The target is the Ner winged helix-turn-helix DNA-binding domain-containing protein from Azospirillum.

Target sequence: MAKPVVPLDPADRRDWVISALRRKGSSMRQIAFQIGVCPQAVAQALHLPSARIEAALAEKLELAVQDLFPERYRADGTRLCRTRLPDRKAA

Starting antibody Fv, numbered sequentially along each chain: VH: QVQLVQSGAEVKKPGSSVKVSCKASGGTFSNHYISWVRQAPGQGLEWMGGISLILGDTNYAQKFQGRVTITADESTSTAYMELSSLRSEDTAVYYCARGGNTGTRRLMGVWGQGTTVTVSS VL: QSVLTQPPSVSEAPRQRVTISCSGSSSNIGDNDVNWYQQLPGKAPKLLIYYDNKRPSGVSDRFSGSKSGTSASLAISGLQSEDEADYYCAARDSSLGVWVFGGGTQLTVL

Co-folded model of the target and the binder:
């Protein structure tokens, strides 16, 4: 079966991620518990960049992070750099 | 640059257990997946299992299920693989491997030097 | 018997090009990325190609990977004596939930 295409639209991607995690026997709440964050933080990572939560989701789904969040990573998997904490908005 | 340094060679009797360590130097294990792969003399590579340090999950190849235990201590950046009920066919070089910055986190991007385990009576 | 099938050996003259094949199934190569590892004599394996066709930093562009269907190929151009090694393909297998390897291919540069 061909590798799935992850939706780029944030709402569609959220629903896709929830379904994909269920197929792996997990959930966003389970991910939150495993990495020590609140469930809202995991949900928020789908809209606001969070390297640690992105890595956790990608690892569970067995995807490269650039396939799950193509707007946040270069094609070679290098994370796009942010210069300062106050400047955390997307480009 | 991260290096993986493994414990020294071991000679074991059948029925015993071995525990091999893998320590990260010049980097960290945090948020990485650590795999264990073995290679019997003159043979190819065989994946045994691994541990996710970001999730805490372990995964084992069916062949080793029940005999292998993989653990990690993040405070010392050290992973361990314990193989029990050793047989002569377990004689092999045992490698640890860590994900790099590229590909999936489960990718075997950086390898330890290997640990020779000899099982003989 | 390895899950992925590779030729046991290949050989070619210096400066020439060689390809190493890797054959699998829909649950491994078909569904998942193929990686290639180089193992020099007496050394640990080294990641050579990941994600079917990507090279890590420091790997020469003489090495290239490709995938079609359930088969993958590693190509090495401009062969040098330093390329003499064993080469392994690997992929995740979705049905087994593990990494599977090819049996390895010994490359000889004549």
């Amino acid at each position: 079966m061909a590798k799935p295409v992850v939706p780029l639209d944030p709402a569609d991607r959220r629903d896709w991620v929830i379904s994909a995690l269920r197929r792996k026997g997990s959930s966003m709440r389970q991910i939150a518990f495993q990495i020590g964050v609140c469930p809202q933080a995991v949900a928020q990572a789908l809209h606001l960049p969070s390297a640690r939560i992105e890595a956790a989701l990608a690892e569970k789904l067995e995807l490269a992070v650039q396939d799950l969040f193509p707007e946040r990573y270069r094609a070679d998997g290098t994370r796009l750099c942010r210069t300062r904490l106050p400047d955390r908005k997307a480009a | 640059q991260v290096q993986l340094v493994q414990s020294g060679a071991e000679v074991k009797k059948p029925g015993s257990s071995v525990k091999v360590s893998c320590k990260a130097s010049g980097g960290t294990f945090s948020n990485h997946y650590i795999s264990w792969v073995r290679q019997a003399p003159g043979q190819g590579l065989e994946w045994m299992g691994g541990i996710s340090l970001i999730l805490g999950d372990t995964n084992y190849a069916q062949k080793f299920q029940g005999r292998v235990t993989i653990t990690a201590d993040e405070s010392t950046s050290t992973a361990y693989m314990e193989l029990s009920s050793l047989r002569s066919e377990d004689t092999a070089v045992y490698y640890c491997a860590r994900g790099g910055n590229t590909g999936t986190r489960r990718l075997m991007g950086v390898w330890g030097q290997g640990t020779t385990v000899t099982v003989s009576s | 018997q390895s899950v992925l099938t590779q030729p046991p050996s290949v050989s070619e003259a210096p400066r020439q090009r060689v390809t190493i094949s890797c054959s699998g199934s829909s649950s491994n190569i078909g569904d998942n990325d193929v990686n290639w590892y180089q193992q020099l004599p007496g050394k640990a394996p080294k990641l050579l190609i990941y994600y079917d066709n990507k090279r890590p930093s420091g790997v020469s562009d003489r090495f290239s990977g490709s995938k079609s269907g359930t088969s993958a190929s590693l190509a090495i151009s401009g062969l040098q004596s330093e390329d003499e090694a064993d080469y392994y393909c690997a992929a995740r297998d979705s049905s087994l939930g593990v990494w599977v390897f090819g049996g390895g291919t010994q490359l000889t540069v004549l």

Every structure and outcome here is a computed prediction, and none has been checked by experiment.

## Step 1: heavy D57

What does heavy D57E, in CDR-H2, do to the starting design? It is predicted to improve binding, and this variant becomes the reference. Both acids hydrogen-bond to target Q34 and form a salt bridge with target K60. Since the partners stay the same, the longer glutamate may simply reach them more comfortably.

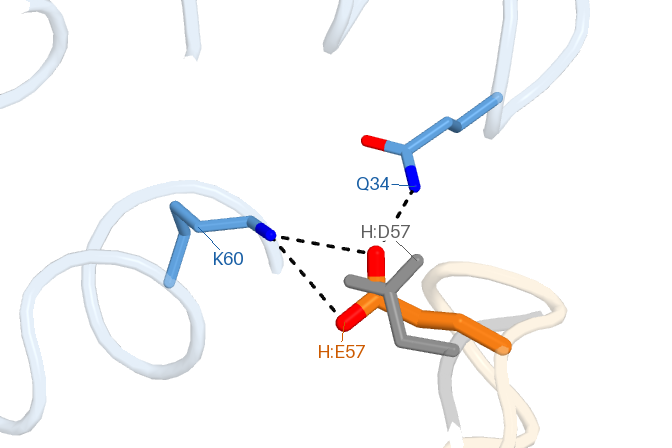
Heavy D57E beside target Q34 and K60, with the old side chain in gray, the new one in orange and target residues in blue. Here and below, any dashes link polar atoms that lie close in one sampled model; a bond that most other predictions lack is treated as absent in the text.

## Step 2: light R92

What follows from reversing a charge in CDR-L3 with light R92E? The variant scores far below the reference and is dropped. The arginine forms a salt bridge with target E62, whereas the glutamate finds no lasting partner, probably because the two acids repel. The antibody repositions, gaining light-chain contacts with target A2, K3 and Q66 but losing heavy-chain packing against target A55, E59 and L63.

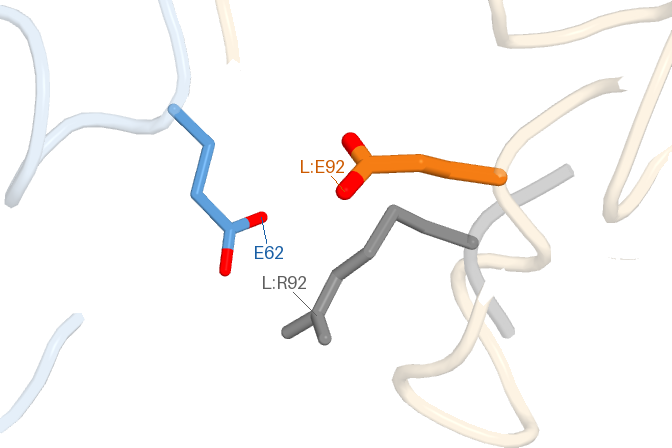
Light R92E with target E62.

## Step 3: heavy T104

How does CDR-H3 respond to heavy T104P? Predicted binding is essentially unchanged, so the threonine stays. It rests against target E62 and L63, while proline keeps only L63. Backbone hydrogen bonds appear from heavy T102 to target Q66 and from heavy R105 to target L63, perhaps offsetting that loss.

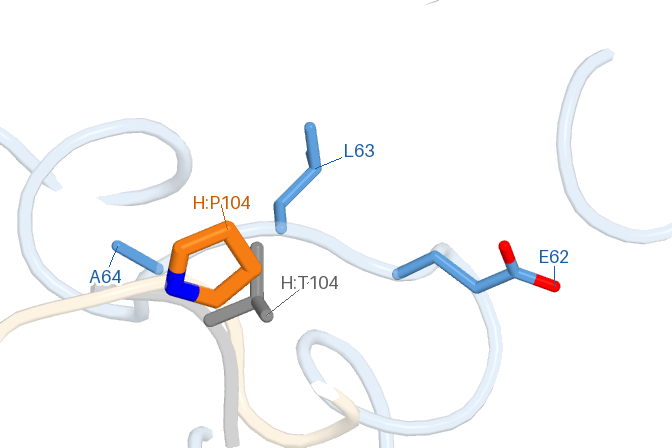
Heavy T104P with target E62, L63 and A64.

## Step 4: heavy I54

What happens when heavy I54W puts a large ring into CDR-H2? It is predicted to impair binding severely and is discarded. The isoleucine lies against target R52, A55 and A56, on the face of a helix. With tryptophan the antibody cannot be placed reliably, which suggests that the ring is too bulky for this spot.

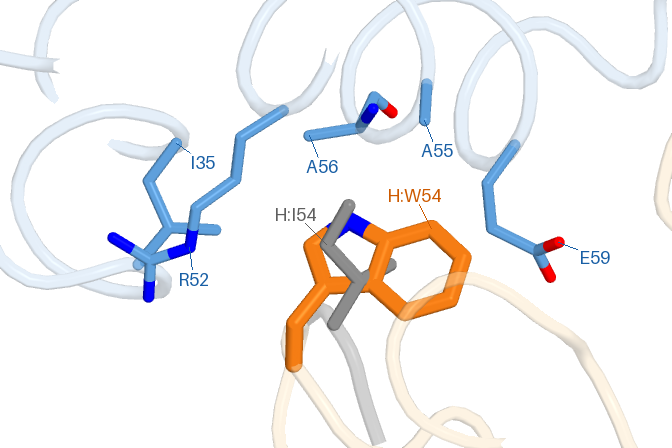
Heavy I54W with target I35, R52, A55, A56 and E59.

## Step 5: heavy Y33

Where does heavy Y33T, in CDR-H1, leave the design? It scores below the reference, so the tyrosine remains. Threonine trades the ring's packing against target E59 for a hydrogen bond to the same residue. The antibody also moves, separating heavy L55 from the flank of target Q34, heavy T104 from target L63, and light Y51 from its hydrogen bond to target D67. The new bond apparently cannot pay for these losses.

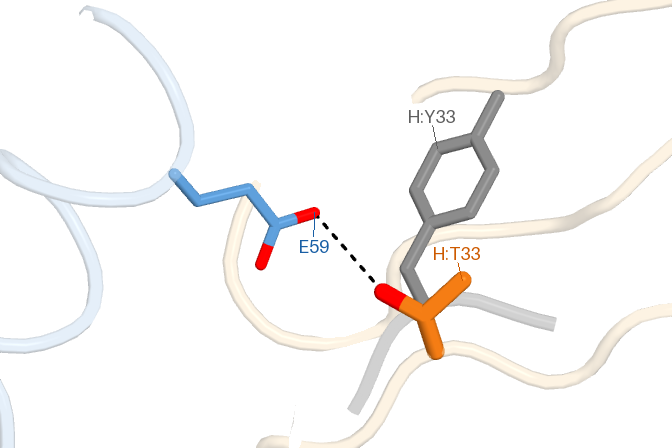
Heavy Y33T with target E59.

## Step 6: heavy R106

What comes of the CDR-H3 charge reversal heavy R106E? Predicted binding diminishes sharply, and the mutation is set aside. In the reference, the arginine sits near the like-charged target K60, so an acid might seem attractive. Yet the glutamate holds on to nothing, and the antibody settles differently, losing packing against target A55, E59 and L63. The nearby target acids probably matter more: in the starting design, this arginine pairs with target E62.

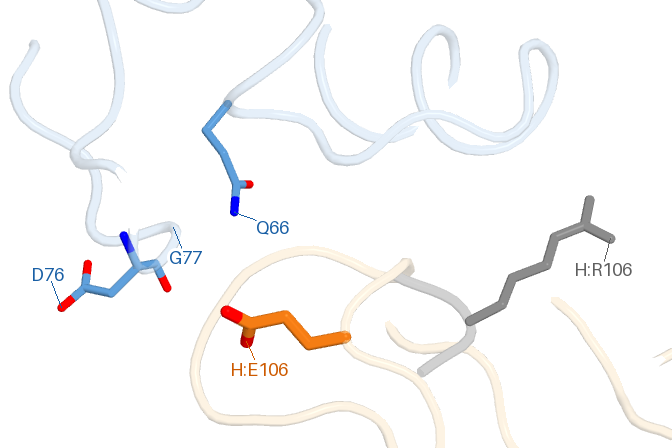
Heavy R106E with target Q66, D76 and G77, the old binder laid onto the new pose.

## Step 7: heavy G100

What does heavy G100T do in CDR-H3? It is predicted to boost binding and joins heavy D57E in the reference. Neither glycine nor threonine keeps a contact with the target, so the contacts do not explain the gain. A branched side chain in place of flexible glycine could steady the loop, but that is conjecture.

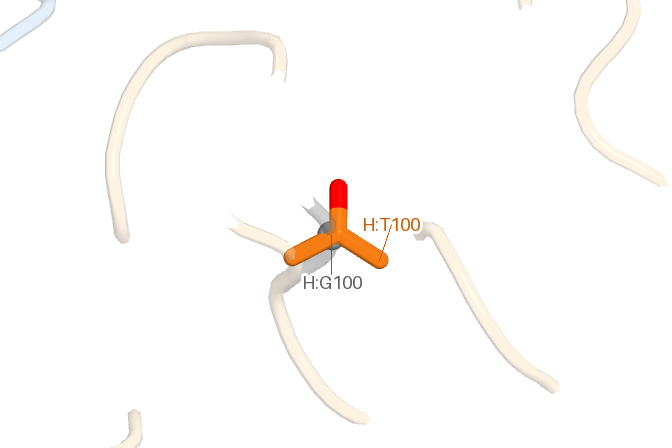
Heavy G100T, with no target residue near enough to draw.

## Step 8: heavy S52

How does one polar residue compare with another in heavy S52N? The variant scores far below the reference and goes no further. This CDR-H2 serine hydrogen-bonds to target E59, and with asparagine no trustworthy complex emerges. Asparagine can also donate hydrogen bonds, so its greater size or different geometry is the likely obstacle.

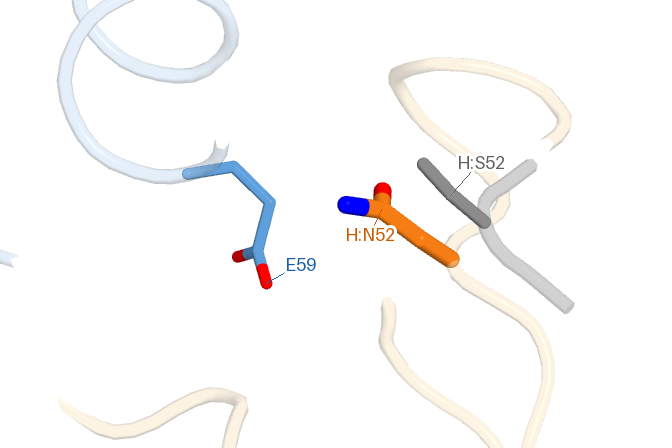
Heavy S52N with target E59.

## Step 9: heavy R105

What is the effect of heavy R105P, in CDR-H3? It scores about level with the reference, which keeps its arginine. That side chain lies along target A55 and E59, hydrogen-bonds to the backbone of the former and forms a salt bridge with the latter. Proline offers only packing, against target A58 and E59. The polar bonds may therefore be worth less than they look, or proline may compensate by stiffening the loop.

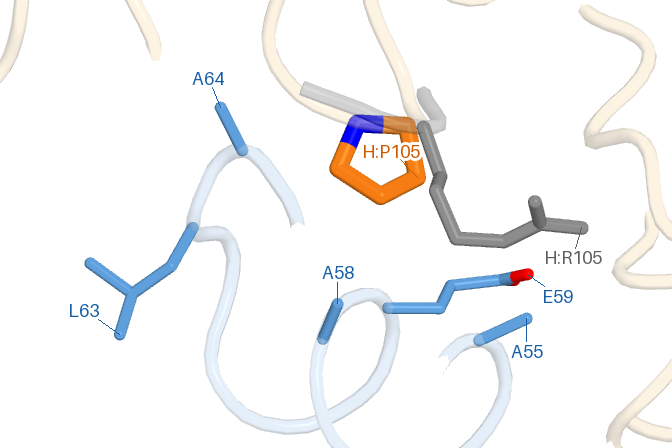
Heavy R105P with target A55, A58, E59, L63 and A64.

## Step 10: heavy T104

What if heavy T104V swaps a hydroxyl for a methyl group? The mutation is predicted to improve binding and enters the reference. Where threonine rests against target E62 and L63, valine only grazes target A64 and Q66.

Around it, heavy N31 gains a hydrogen bond to target R52, and the backbones of heavy T102 and G103 bond to target Q66 and the backbone of target V65, respectively. Heavy Y33 and L55 lose packing against target E59 and Q34, and heavy R105 releases target A55. The benefit plausibly comes from reseating the loop. Proline also brings the bond to target Q66 without scoring higher, so that bond alone is unlikely to be the reason.

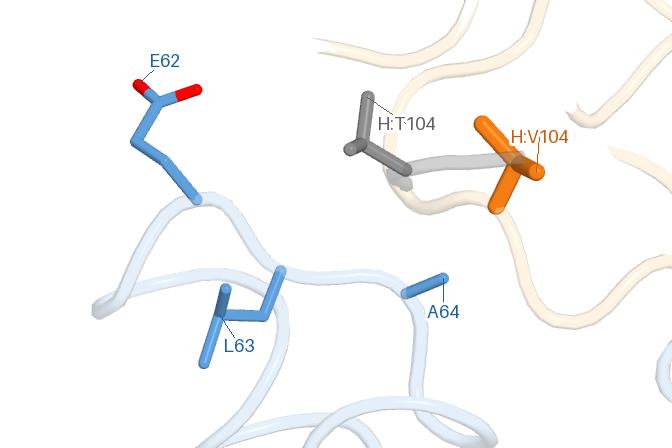
Heavy T104V with target E62, L63 and A64.

## Step 11: heavy R106

How does heavy R106K fare, with the positive charge retained? Predicted binding hardly moves, and arginine is kept. In the present reference, it leans on target E59, hydrogen-bonds to that residue's backbone and forms a salt bridge with target E62. Lysine preserves the packing and the salt bridge, so the backbone bond seems dispensable.

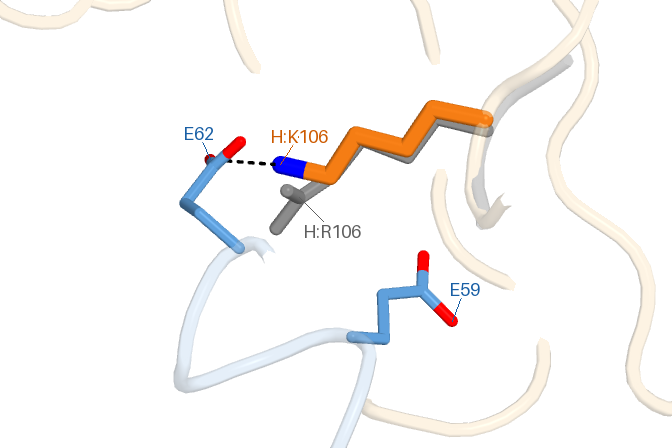
Heavy R106K with target E59 and E62.

## Step 12: heavy S52

What does heavy S52K bring to a position facing an acid? It is predicted to impair binding heavily and is left behind. Lysine could in principle turn the serine's hydrogen bond with target E59 into a salt bridge, but the modelled complex becomes unreliable. Taken with asparagine, this suggests that the space suits only a small side chain, even when a larger one has the complementary charge.

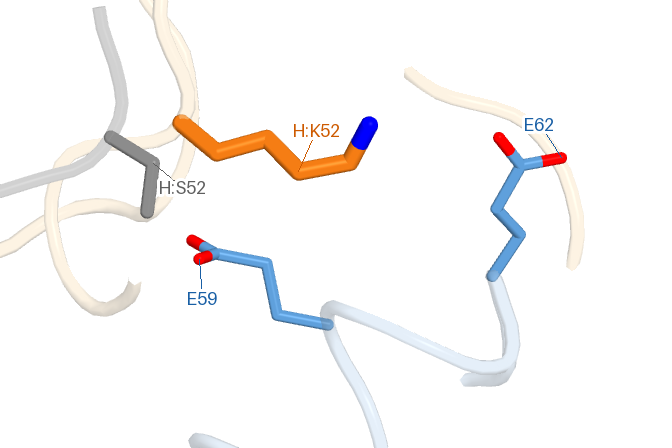
Heavy S52K with target E59 and E62.

## Step 13: heavy L55

What does shortening a CDR-H2 side chain with heavy L55V do? It is predicted to diminish binding, so leucine stays. The leucine nestles against target A56, E59 and K60 while its backbone hydrogen-bonds to target Q34. Valine touches target Q34 and A56 but loses the hydrogen bond and the other packing. It seems too short to span the site between these two helices.

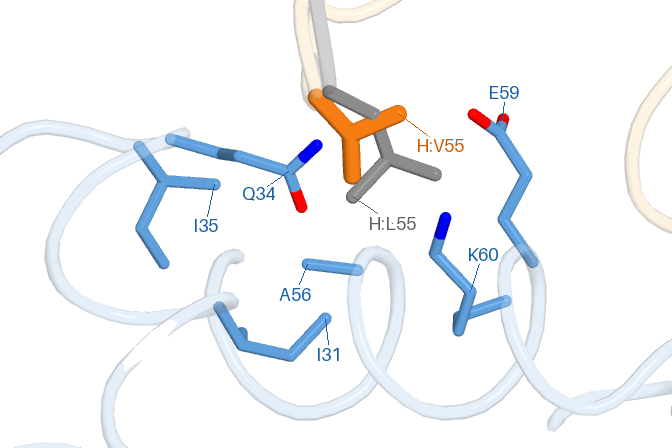
Heavy L55V with target I31, Q34, I35, A56, E59 and K60.

## Step 14: heavy Y33

How does the aliphatic replacement heavy Y33L compare? It scores far below the reference and is not retained. The tyrosine now only brushes target E59, and leucine has no persistent contact. Light Y51 picks up target D76, but the hydrogen bonds from heavy N31, T102 and G103 all disappear. As threonine also disturbs contacts elsewhere, the ring may help to position the surrounding loops.

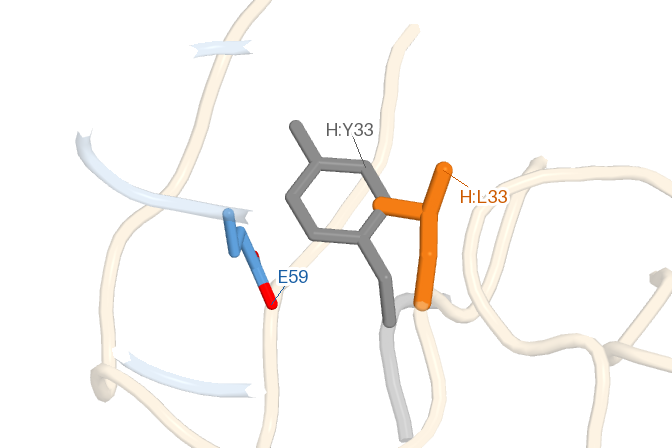
Heavy Y33L with target E59.

## Step 15: heavy I54

What about a small polar residue, as in heavy I54S? The mutation is predicted to impair binding, and isoleucine keeps its place. Firm packing against target R52, A55 and A56 gives way to glancing contact with target Q34, I35, A56 and E59. Serine probably leaves unfilled a space that tryptophan overfills.

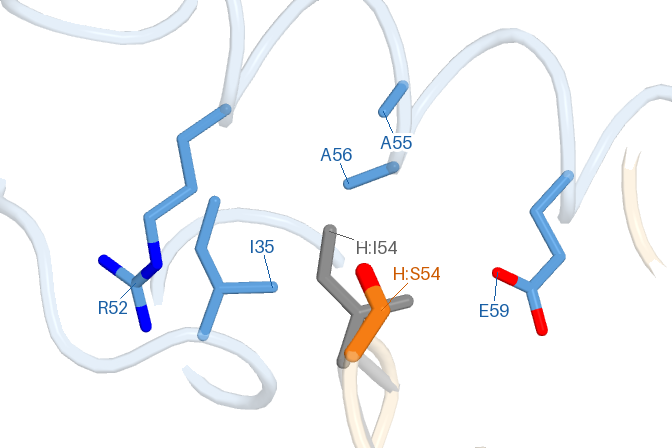
Heavy I54S with target I35, R52, A55, A56 and E59.

## Step 16: heavy R106

What happens when heavy R106T makes this position neutral? Predicted binding falls steeply, so the reference stands. Threonine merely skims target E59, losing the arginine's backbone bond there and its salt bridge with target E62. Some packing against target Q34 and A55 returns, but heavy N31 and G103 lose their hydrogen bonds and heavy R105 leaves target A58. With lysine tolerated and glutamate not, a long, positive side chain appears to be the requirement.

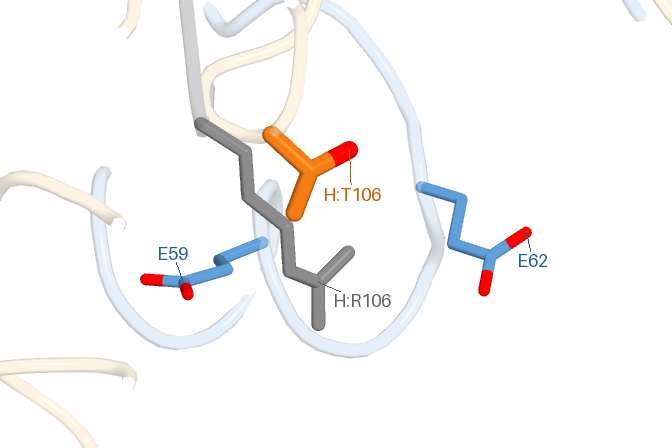
Heavy R106T with target E59 and E62.

## Step 17: heavy N101

Does heavy N101H, in CDR-H3, make a difference? It scores about the same as the reference and is not adopted. Asparagine has only a faint contact with target G77, and histidine has none that lasts. There seems to be little at this position to lose.

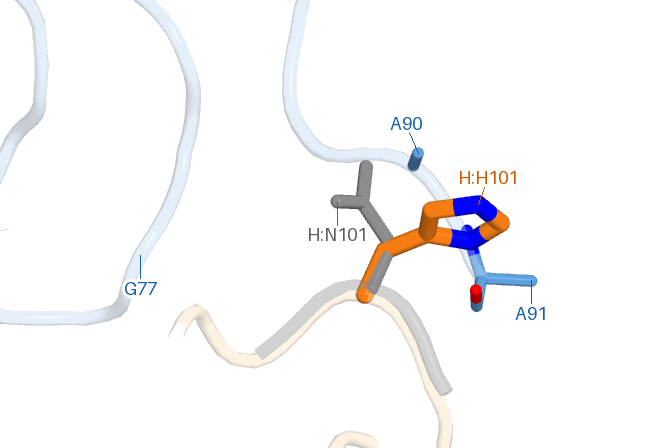
Heavy N101H with target G77, A90 and A91.

## What the target asks of a binder

The best design carries heavy D57E + G100T + T104V. It scores far above the starting design, and its interface is predicted with confidence.

Final sequence: VH: QVQLVQSGAEVKKPGSSVKVSCKASGGTFSNHYISWVRQAPGQGLEWMGGISLILGETNYAQKFQGRVTITADESTSTAYMELSSLRSEDTAVYYCARGTNTGVRRLMGVWGQGTTVTVSS VL: QSVLTQPPSVSEAPRQRVTISCSGSSSNIGDNDVNWYQQLPGKAPKLLIYYDNKRPSGVSDRFSGSKSGTSASLAISGLQSEDEADYYCAARDSSLGVWVFGGGTQLTVL

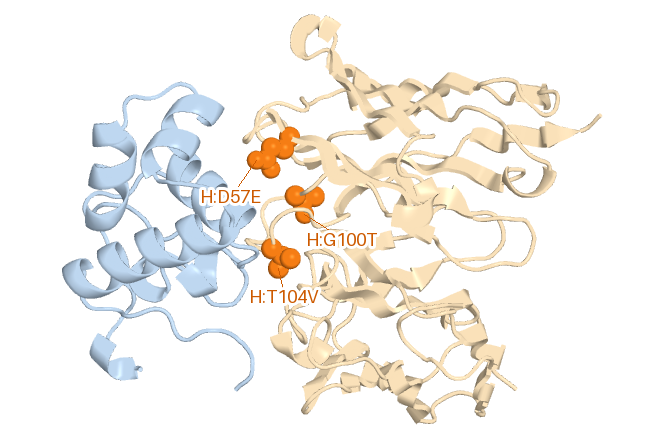
The whole final complex, with the target in pale blue, the binder in pale orange and the side chains that differ from the start as orange spheres.

The predictions favor a binder built around the target helix that runs through R52, A55, A56, E59 and K60. Against it, CDR-H2 does best with a small serine at heavy 52 to bond with target E59, medium-sized hydrophobes at heavy 54 and 55, and glutamate at heavy 57 to reach target Q34 and K60. Just past that helix, target E62 calls for long, positive side chains: arginine at light 92, and arginine or lysine at heavy 106.

They also favor tyrosine at heavy 33, threonine at heavy 100 and valine at heavy 104, which probably act through loop shape, since they make little or no direct contact. Heavy 101 and 105 each tolerate the one replacement tried. Light D33, Y50, Y51 and K54 extend the modelled interface to target K3, D67, A75 and D76, though their importance is untested.

The predictions argue against acids at light 92 or heavy 106, a short neutral residue at heavy 106, larger side chains at heavy 52, a bulky ring at heavy 54, and shrinking heavy 33, 54 or 55.